The binder, a minibinder of 70 residues, lies against a mostly helical surface of its target, a hydrolase from Phascolarctobacterium.

Target sequence: MKYLMWDVDGTLILSGGAGKDAMIKVIKDYYFLDAFDFNKSLAGRTDSDIIKSVVTRLRGRCNSAEAAGLLIRYHMELPKQLPLHKGRVLKNVEKTLQYFCRPDSRYCNCLLTGNTSTGAHLKLQHFGLDQYFNHEHSVFGEISENREMLAKVAFHRLYMQNEQAKPNELIFIGDTPNDVRCANAIGAPCLIILEGSGYKPEDFAEVNPWKIIDCLPDDPKQLELLLDEAKSYAGGQNA
Starting binder sequence: MSSREKSDLMIFGDVKRFYEVNMEELAREGDEEKYNELQRLFEEFRRAYEEGNRERMEEVFRRMFALVRR

In silico complex, binder last:
Amino acid sequence: MKYLMWDVDGTLILSGGAGKDAMIKVIKDYYFLDAFDFNKSLAGRTDSDIIKSVVTRLRGRCNSAEAAGLLIRYHMELPKQLPLHKGRVLKNVEKTLQYFCRPDSRYCNCLLTGNTSTGAHLKLQHFGLDQYFNHEHSVFGEISENREMLAKVAFHRLYMQNEQAKPNELIFIGDTPNDVRCANAIGAPCLIILEGSGYKPEDFAEVNPWKIIDCLPDDPKQLELLLDEAKSYAGGQNA
Amino acid sequence: MSSREKSDLMIFGDVKRFYEVNMEELAREGDEEKYNELQRLFEEFRRAYEEGNRERMEEVFRRMFALVRR
């Protein structure tokens, strides 16, 4: 059994700004601000990192209770924001996930994401995708601010079940250079899908993804055949 | 379990963990007044969750958060 480590935002779905707007609303309310701007891209970051950086920026230091409370407020706001935005499921995502849920599948759908487990669930539930993922091998952003550590945790869990486990039994599927760096931290293959990405192929030149495709193929069997090539992947140096 | 019930259960779990961590901290600090008030607020939150009342859940959590912030 091999595990597909799917990112959420930019790979499976576009939230139409719902996540960002939910965070902004919670931050403005809590700090009594008329306006708030993150001043930099949120792409590829964990929700814990984002919230901690905001608290540090506004307080001069991070308080763990304050960061935790803001994330909970965000989880309460996110279901209100999702219906108000024009988000969508990316091309061919649902039928691809369904295909890998078949009884004889050699691949298992999992998540590796900077979203908290609750945040990922809320987004995927809104788009009708939550039922397609195995949570046992999934890794979420509350584990670490460091996205590369999420990959290390995922492989460690697999290794503890089977000491013969190889990094290429995890196939990362994402849309940012950070997704590639995450996979590289354990020497695993990363497939980049450009459809929902804010990046172009040249933006990946220095991170060397295993494969880059424009979008998921119309026939999921074509993706399966591509993924089967990962068995020979001998990726970068050990992290 | 419905999608809404699943979501509410996950939010309840987040708040319960927040509650447990802060109860330990308040006990360590010896702040009996805040300890007792946070306990009372969490029981209100639990009832709101059991009733499926998201608006009340949010109202009560705002009070819990305000109580423990510095």
């Amino acid at each position: 059994m091999k595990y597909l480590m799917w990112d959420v935002d930019g790979t499976l779905i576009l939230s139409g700004g719902a996540g960002k707007d939910a965070m902004i609303k919670v931050i403005k309310d809590y700090y009594f601000l008329d306006a708030f701007d993150f001043n930099k891209s949120l792409a590829g970051r964990t929700d814990s990192d984002i919230i901690k950086s905001v608290v540090t920026r506004l307080r001069g230091r991070c308080n763990s209770a304050e960061a935790a409370g803001l994330l909970i407020r965000y989880h309460m706001e996110l279901p209100k924001q999702l219906p108000l935005h024009k988000g969508r499921v990316l091309k061919n995502v649902e039928k691809t996930l369904q295909y890998f849920c078949r009884p004889d599948s050699r691949y298992c759908n999992c998540l590796l994401t900077g979203n908290t487990s609750t945040g990922a669930h809320l987004k995927l539930q809104h788009f009708g995708l939550d039922q397609y993922f195995n949570h046992e091998h999934s890794v979420f952003g509350e584990i670490s601010e460091n996205r590369e550590m999420l990959a290390k945790v995922a492989f460690h869990r697999l290794y503890m079940q089977n000491e013969q486990a190889k990094p290429n039994e995890l196939i990362f599927i994402g849309d940012t250079p950070n997704d590639v760096r995450c996979a590289n931290a354990i020497g695993a293959p990363c497939l980049i899908i450009l459809e929902g990405s804010g990046y172009k192929p040249e933006d990946f030149a220095e991170v060397n993804p295993w494969k880059i495709i424009d979008c998921l193929p119309d026939d999921p069997k074509q993706l399966e055949l591509l993924l089967d090539e990962a068995k020979s992947y001998a990726g970068g140096q050990n992290a | 379990m419905s999608s809404r019930e699943k979501s509410d259960l996950m939010i309840f779990g987040d708040v319960k963990r927040f509650y447990e961590v802060n109860m330990e901290e308040l006990a360590r600090e010896g702040d009996e007044e805040k300890y007792n008030e946070l306990q009372r607020l969490f029981e209100e939150f639990r009832r709101a969750y059991e009733e499926g009342n998201r608006e009340r859940m949010e109202e009560v959590f705002r009070r819990m958060f305000a109580l423990v912030r510095r």

The target surface comprised Asp29 and Tyr30, the stretch from Ala65 to Lys80, and a helix carrying Thr118, His121, Leu122 and Gln125. Against it the binder set two of its helices. On the first, Met10, Ile11, Asp14 and Phe18 faced the target; on the third, Glu58, Phe61, Arg62, Phe65 and Arg69 did. The surface was mixed, with greasy patches around Ala68, Gly69, Ile72 and Met76 bordered by the charged Arg73, Glu77 and Lys80.

No binding was ever measured: the structures and the effects described here are all output of a structure prediction model. Each trial applied its replacements to the template, meaning the best design so far, and a trial with stronger predicted binding became the next template. M10Y means that the binder's Met10 became Tyr.

## Trial 1: M10Y + F65Y

In the starting binder, Met10 on the first helix packed against the target's Ser117, Thr118 and His121. Phe65, on the third helix, sat among Tyr30, Glu66, Gly69, Leu70 and Arg73. Both became Tyr. The predicted effect was strongly negative, and the template stayed as it was. The binder settled in a different pose: Tyr10 hydrogen-bonded to Gln125 and Tyr65 moved to Ser64, Ala65 and Ala68. The added hydroxyls may have suited these packed positions poorly, though the trial cannot say which mattered.

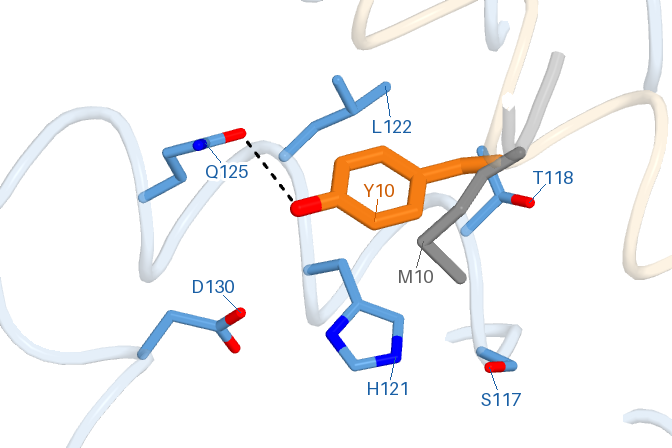
Binder replacement M10Y, with the old side chain gray, the new one orange, and target residues including Thr118, His121 and Gln125 blue. The close-ups each come from a single predicted structure, whose polar contacts are dashed; the description keeps to bonds found in a majority of the models.

## Trial 2: M10L + E24R

Met10 was replaced again, this time by Leu, while Glu24, which had no steady contact with the target, became Arg. Predicted binding was stronger, so both replacements entered the template. Leu10 kept only His121 of Met10's partners. Asp14 now also packed against Thr118, but Ser3, Lys6 and Ser7 each lost a contact with Gln125 or His121. The contacts do not account for the gain, and it cannot be assigned to either replacement.

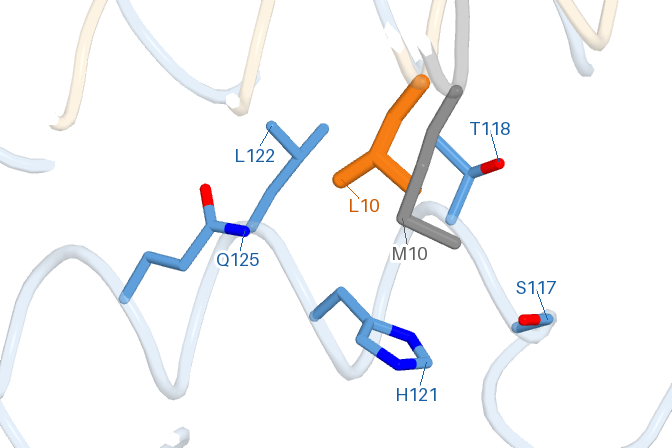
Binder replacement M10L near the target's Ser117, Thr118, His121 and Gln125.

## Trial 3: E58Q + R62L

Glu58 of the binder packed on Met76 and formed a salt bridge with the target's Lys80. One turn along, Arg62 packed on Arg73 despite their like charges. With Gln and Leu in their places, predicted binding was weaker, and the template was kept. Gln58 still reached Met76 and hydrogen-bonded to Lys80, and Leu62 still lay on Arg73, but Phe65 lost its contact with Arg73. Losing the opposite charge facing Lys80 is one plausible cause.

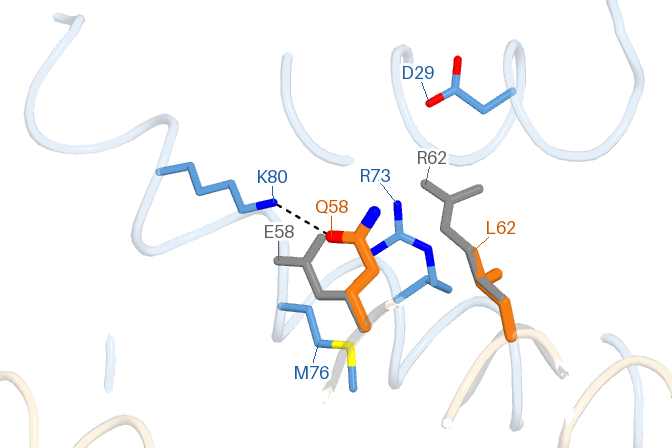
Binder replacements E58Q and R62L near the target's Asp29, Arg73, Met76 and Lys80.

## Trial 4: F18I + M57Q

Phe18 lay against Gly69 and Ile72, while Met57 made only slight contact with Met76. They became Ile and Gln. The predicted effect was negative, leaving the template unchanged. Ile18 touched Ala68 and Ile72 but no longer Gly69, and Gln57 had no steady contact. The smaller Ile probably filled the greasy patch less well than the aromatic ring, although M57Q may have contributed.

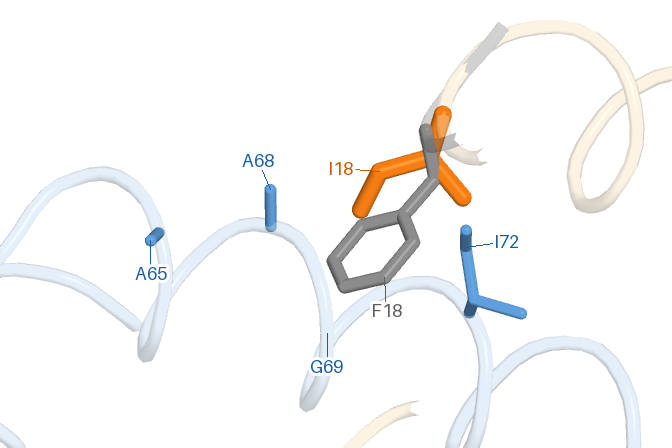
Binder replacement F18I near the target's Ala65, Ala68, Gly69 and Ile72.

## Trial 5: I11Q + E58M + R62Q

Three contact residues changed together: Ile11, packed on Met76; Glu58, bound to Met76 and Lys80; and Arg62, resting on Arg73. Predicted binding was much weaker, and the template stood. The model gave no reliable placement for this variant, so its new contacts cannot be read. Putting a polar Gln where Ile11 had met the greasy Met76 may have hurt, but three simultaneous replacements leave the cause open.

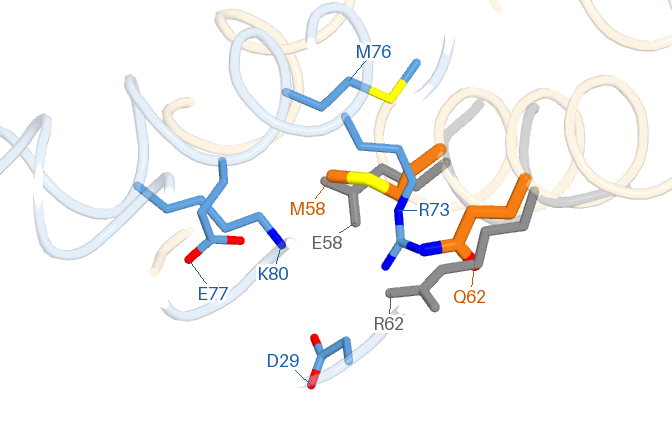
Binder replacements E58M and R62Q, laid onto the earlier design's pose, near the target's Arg73, Met76 and Lys80.

## Trial 6: V15I + R62E + R69N

Val15 brushed Ile72 and Met76, and Arg62 lay on Arg73. Arg69 packed on and hydrogen-bonded to the target's Tyr30, with the target's like-charged Arg59 nearby. After V15I, R62E and R69N, predicted binding was weaker; none was carried forward. Ile15 packed on Ile72, Glu62 gained a salt bridge with Arg73, and Leu10 reached Leu122. Against that, Asn69 made only slight contacts, Ser7 lost its hydrogen bond to Gln125, and Phe45 left Met76. The shorter Asn probably held Tyr30 less firmly.

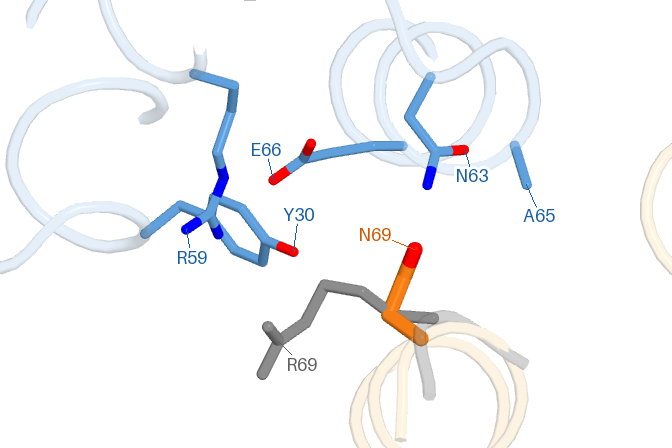
Binder replacement R69N near the target's Tyr30, Arg59, Ala65 and Glu66.

## Trial 7: R62L + R69H

The same two arginines were replaced again, Arg62 on Arg73 by Leu and Arg69 on Tyr30 by His. Once more the predicted effect was negative, and the template did not change. Leu62 stayed on Arg73. His69 kept both the packing and the hydrogen bond to Tyr30 and added contact with Glu66, while Phe61 lost Gly69. These mostly preserved contacts do not clearly explain the decline.

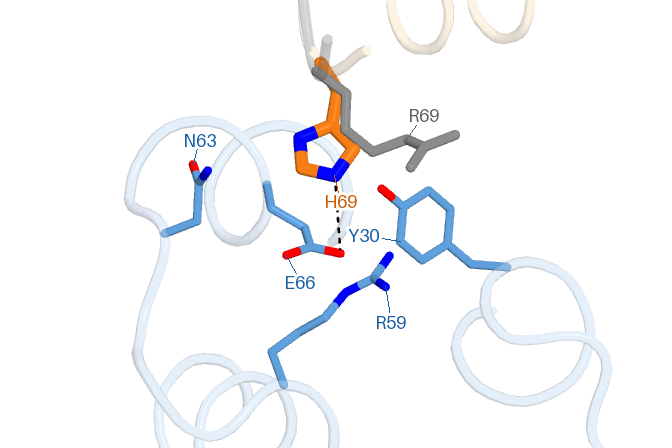
Binder replacement R69H near the target's Tyr30, Arg59, Asn63 and Glu66.

## Trial 8: L10F + D14R + R69W

Leu10 packed on His121. Asp14 hydrogen-bonded to His75 and Thr118 and also packed on Ile72 and Thr118, and Arg69 held Tyr30. Their replacements were Phe, Arg and Trp. The model predicted much weaker binding, and the template was retained. No trustworthy arrangement emerged from which to read new contacts. Every replacement was bulkier than the residue it displaced, which may have been too much for a close-packed interface, but their separate effects are unknown.

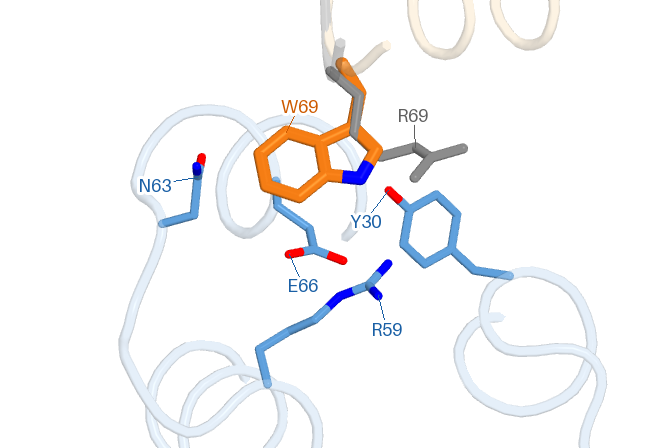
Binder replacement R69W near the target's Tyr30, Arg59, Asn63 and Glu66.

## Trial 9: S7G + E43R

Ser7 hydrogen-bonded to the target's Gln125, whereas Glu43 had no steady contact with the target. With Gly and Arg there instead, predicted binding was essentially unchanged, and the template stayed in place. Gly7 only grazed Leu122 and Gln125, and Arg43 remained without a steady partner. The lost hydrogen bond was probably worth little, unless E43R quietly compensated.

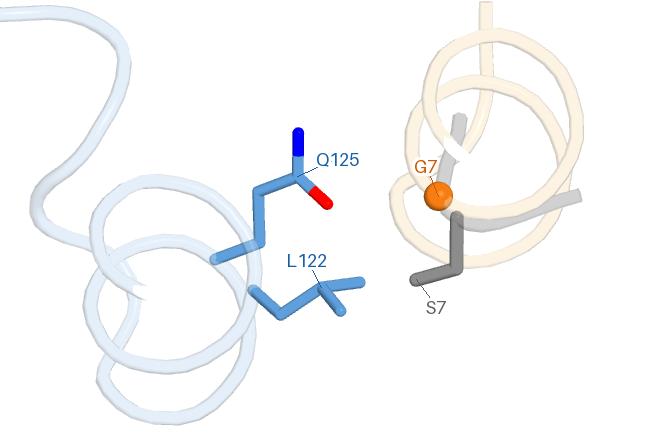
Binder replacement S7G near the target's Leu122 and Gln125.

## Trial 10: D14L + F18D

Here Asp14, hydrogen-bonded to His75 and Thr118, became Leu, and Phe18, packed on Gly69 and Ile72, became Asp. The predicted effect was strongly negative, so neither was kept. The model could not place the variant dependably. The pair put a greasy residue where a polar one had worked and a charge where a greasy one had; that mismatch is a likely reason, with the shares of blame unresolved.

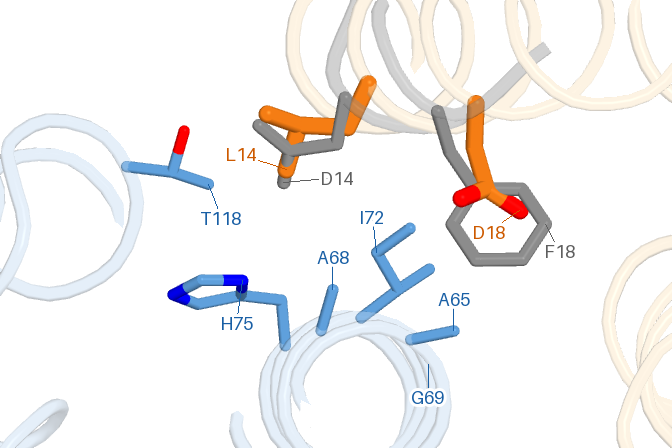
Binder replacements D14L and F18D near the target's Gly69, Ile72, His75 and Thr118.

## Trial 11: S7Q + V15Y

Ser7, with its hydrogen bond to Gln125, was changed to Gln, and Val15, lightly touching Ile72 and Met76, to Tyr. Much weaker binding was predicted, and the template remained. The predicted complex was too uncertain to yield contacts. Since losing Ser7's hydrogen bond had cost little in the S7G trial, added bulk on this helix is the likelier problem, from one replacement or both.

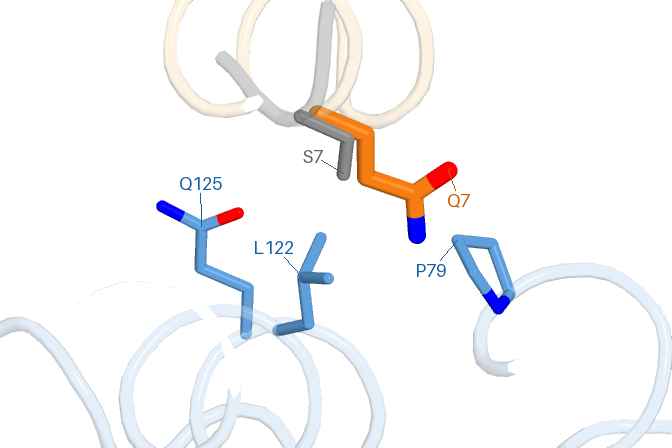
Binder replacement S7Q near the target's Pro79, Leu122 and Gln125.

## Trial 12: L10N + F61D

Leu10 rested on His121. Phe61, on the third helix, packed against Gly69, Ile72, Arg73 and Met76. They were replaced by Asn and Asp, and predicted binding became much weaker; the template held. New contacts could not be assigned with any confidence. Both replacements put polar groups in place of greasy ones, a probable cost at a packed interface, but the trial does not separate them.

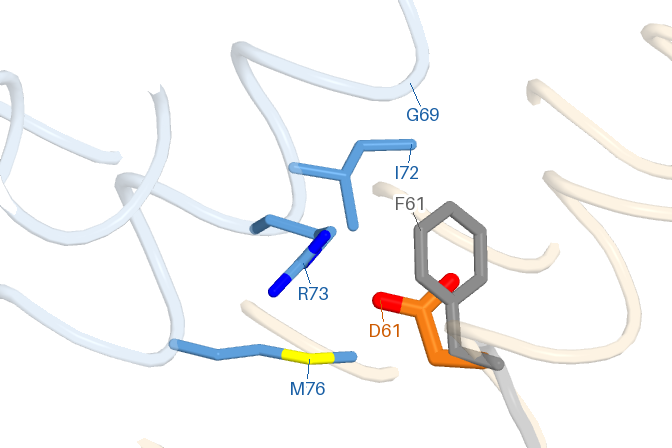
Binder replacement F61D, laid onto the earlier design's pose, near the target's Gly69, Ile72, Arg73 and Met76.

## Trial 13: N36D + E50R + R69M

Asn36 and Glu50, on the second helix, had no steady contact with the target; Arg69 held Tyr30 close to the target's Arg59. These became Asp, Arg and Met. The predicted effect was positive, and all three joined the template. Met69 left Tyr30 and packed on Ala65 and Glu66, while positions 36 and 50 still touched nothing steadily. A flexible, greasy side chain may suit Ala65, although the two distant replacements could also have helped.

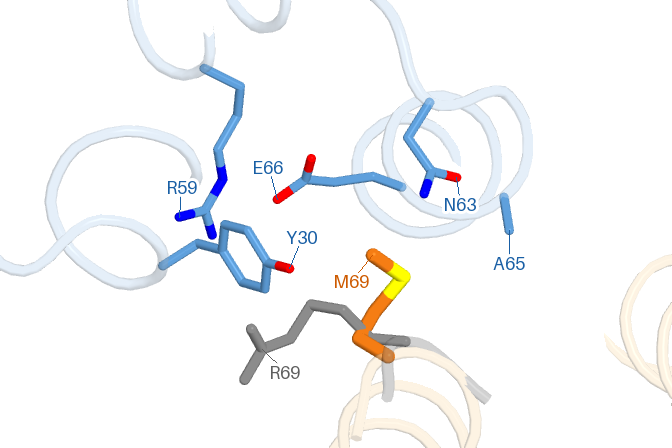
Binder replacement R69M near the target's Tyr30, Arg59, Ala65 and Glu66.

## Trial 14: I11F + D14E

Ile11 packed on His75 and Met76, and Asp14 kept its hydrogen bonds to His75 and Thr118. They became Phe and Glu, each larger but similar in character. Even so, predicted binding was much weaker, and the template was unchanged. Glu14 preserved the hydrogen bonds, Phe11 touched Ile72 and Met76, and Ser3 and Lys6 gained contacts with Gln125 and Asp130. Yet Phe45 lost Met76, Phe61 lost Gly69, and Arg62 lost its salt bridge with Asp29. The extra size may have disturbed the fit elsewhere.

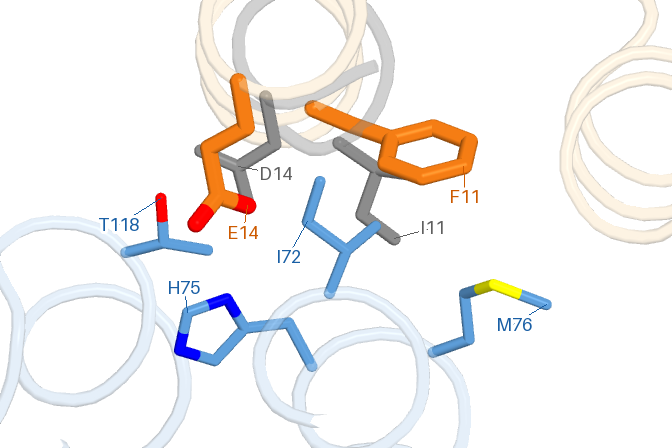
Binder replacements I11F and D14E near the target's Ile72, His75, Met76 and Thr118.

## Trial 15: L10Q + F18I

Leu10 packed on His121, and Phe18 on Ala68, Gly69 and Ile72. Gln and Ile took their places. The predicted effect was strongly negative, and the template was kept. Gln10 still packed on His121, while Ile18 held Ala68 and Ile72 but lost Gly69, as in the earlier F18I trial. Poorer greasy packing is a reasonable inference, without a way to divide the loss.

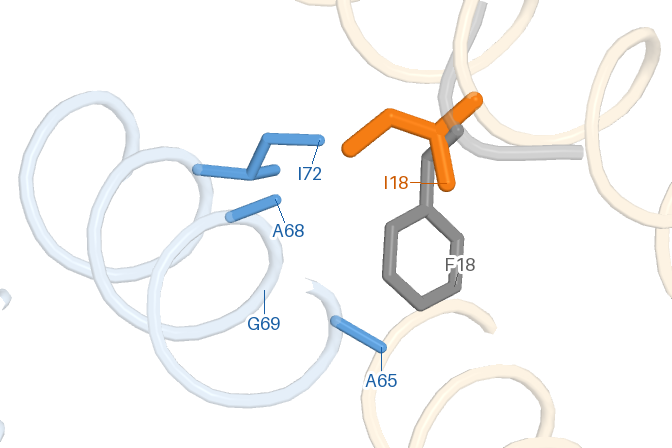
Binder replacement F18I near the target's Ala65, Ala68, Gly69 and Ile72.

## Trial 16: K6I + I11Q + R62L

Lys6 packed on Gln125, Ile11 on His75 and Met76, and Arg62 combined packing on Arg73 with a salt bridge to the target's Asp29. After replacement by Ile, Gln and Leu, predicted binding was much weaker, and the template was left alone. Ile6 kept Gln125, Gln11 kept only Met76, and Leu62 kept Arg73 but could not pair with Asp29. That missing charge pair may be part of the cost, alongside the change at position 11.

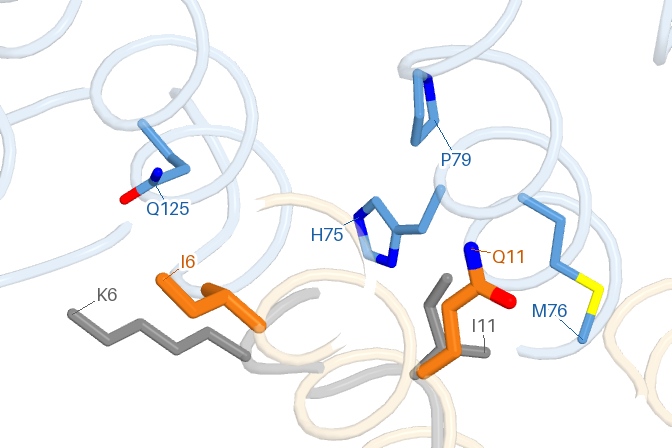
Binder replacements K6I and I11Q near the target's His75, Met76, Pro79 and Gln125.

## Trial 17: I11A + R62S

Ile11, on His75 and Met76, was cut back to Ala, and Arg62, paired with Asp29 and packed on Arg73, to Ser. Predicted binding fell far below the template's, which stayed in force. The variant's position on the target was unclear, so its contacts are unknown. Both new side chains are much smaller, and lost reach probably mattered, at one position or both.

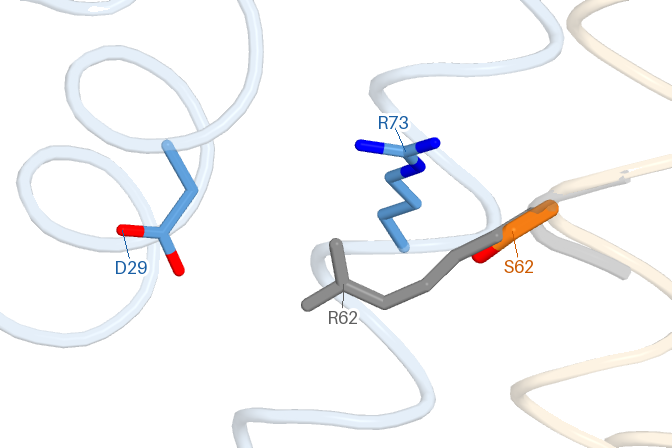
Binder replacement R62S near the target's Asp29 and Arg73.

## Trial 18: S3I + R54S

Ser3 touched Gln125 only lightly, and Arg54 made a similarly slight contact with Pro79. They were replaced by Ile and Ser. Predicted binding was stronger, and both were carried forward. Ile3 still only skimmed Gln125, Ser54 had no steady contact, and Phe45 lost Met76. Nothing in these contacts explains the improvement.

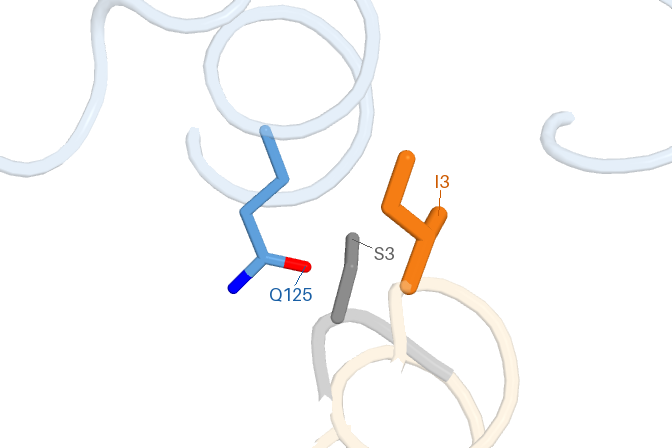
Binder replacement S3I near the target's Gln125.

## The final design

The last template was the best design overall, with S3I, M10L, E24R, N36D, E50R, R54S and R69M together. Its predicted binding was far stronger than the starting binder's, and the model was confident of the interface.

Final binder sequence: MSIREKSDLLIFGDVKRFYEVNMRELAREGDEEKYDELQRLFEEFRRAYREGNSERMEEVFRRMFALVMR

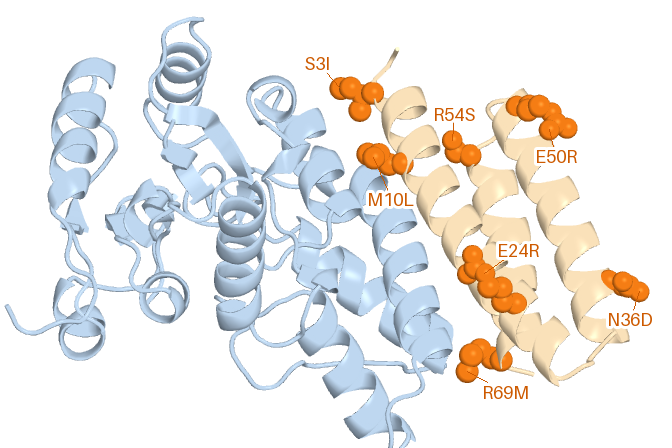
The whole final complex, with the target pale blue, the binder pale orange, and side chains that differ from the start shown as orange spheres.

## What this target wants from a binder

The predictions favored a greasy core flanked by well-placed charges. On the first helix, Ile11 packed on His75 and Met76, and Phe18 on Gly69 and Ile72; Gln, Phe or Ala at 11, and Ile or Asp at 18, appeared only in weaker variants. Position 10, beside His121 and Leu122, favored Leu, while Tyr, Phe, Asn and Gln all came with large losses. Asp14 suited His75 and Thr118, and neither Arg, Leu nor the longer Glu accompanied a gain.

On the third helix, Phe61 and Phe65 covered the greasy patch and Arg73, and their polar replacements, Asp and Tyr, coincided with large losses. Glu58 suited Lys80. Arg62 could pair with Asp29, and none of its replacements, Leu, Gln, Glu or Ser, was part of an improvement. Position 69 favored Met near Ala65 over Arg, Asn, His or Trp.

What to avoid, then, is polarity in the greasy core, extra bulk on the first helix and loss of the charges facing Asp29 and Lys80. These lessons remain tentative, because replacements were always made in combination. Some gains came with changes that barely touched the target or did not touch it at all, and more contacts did not always mean stronger predicted binding.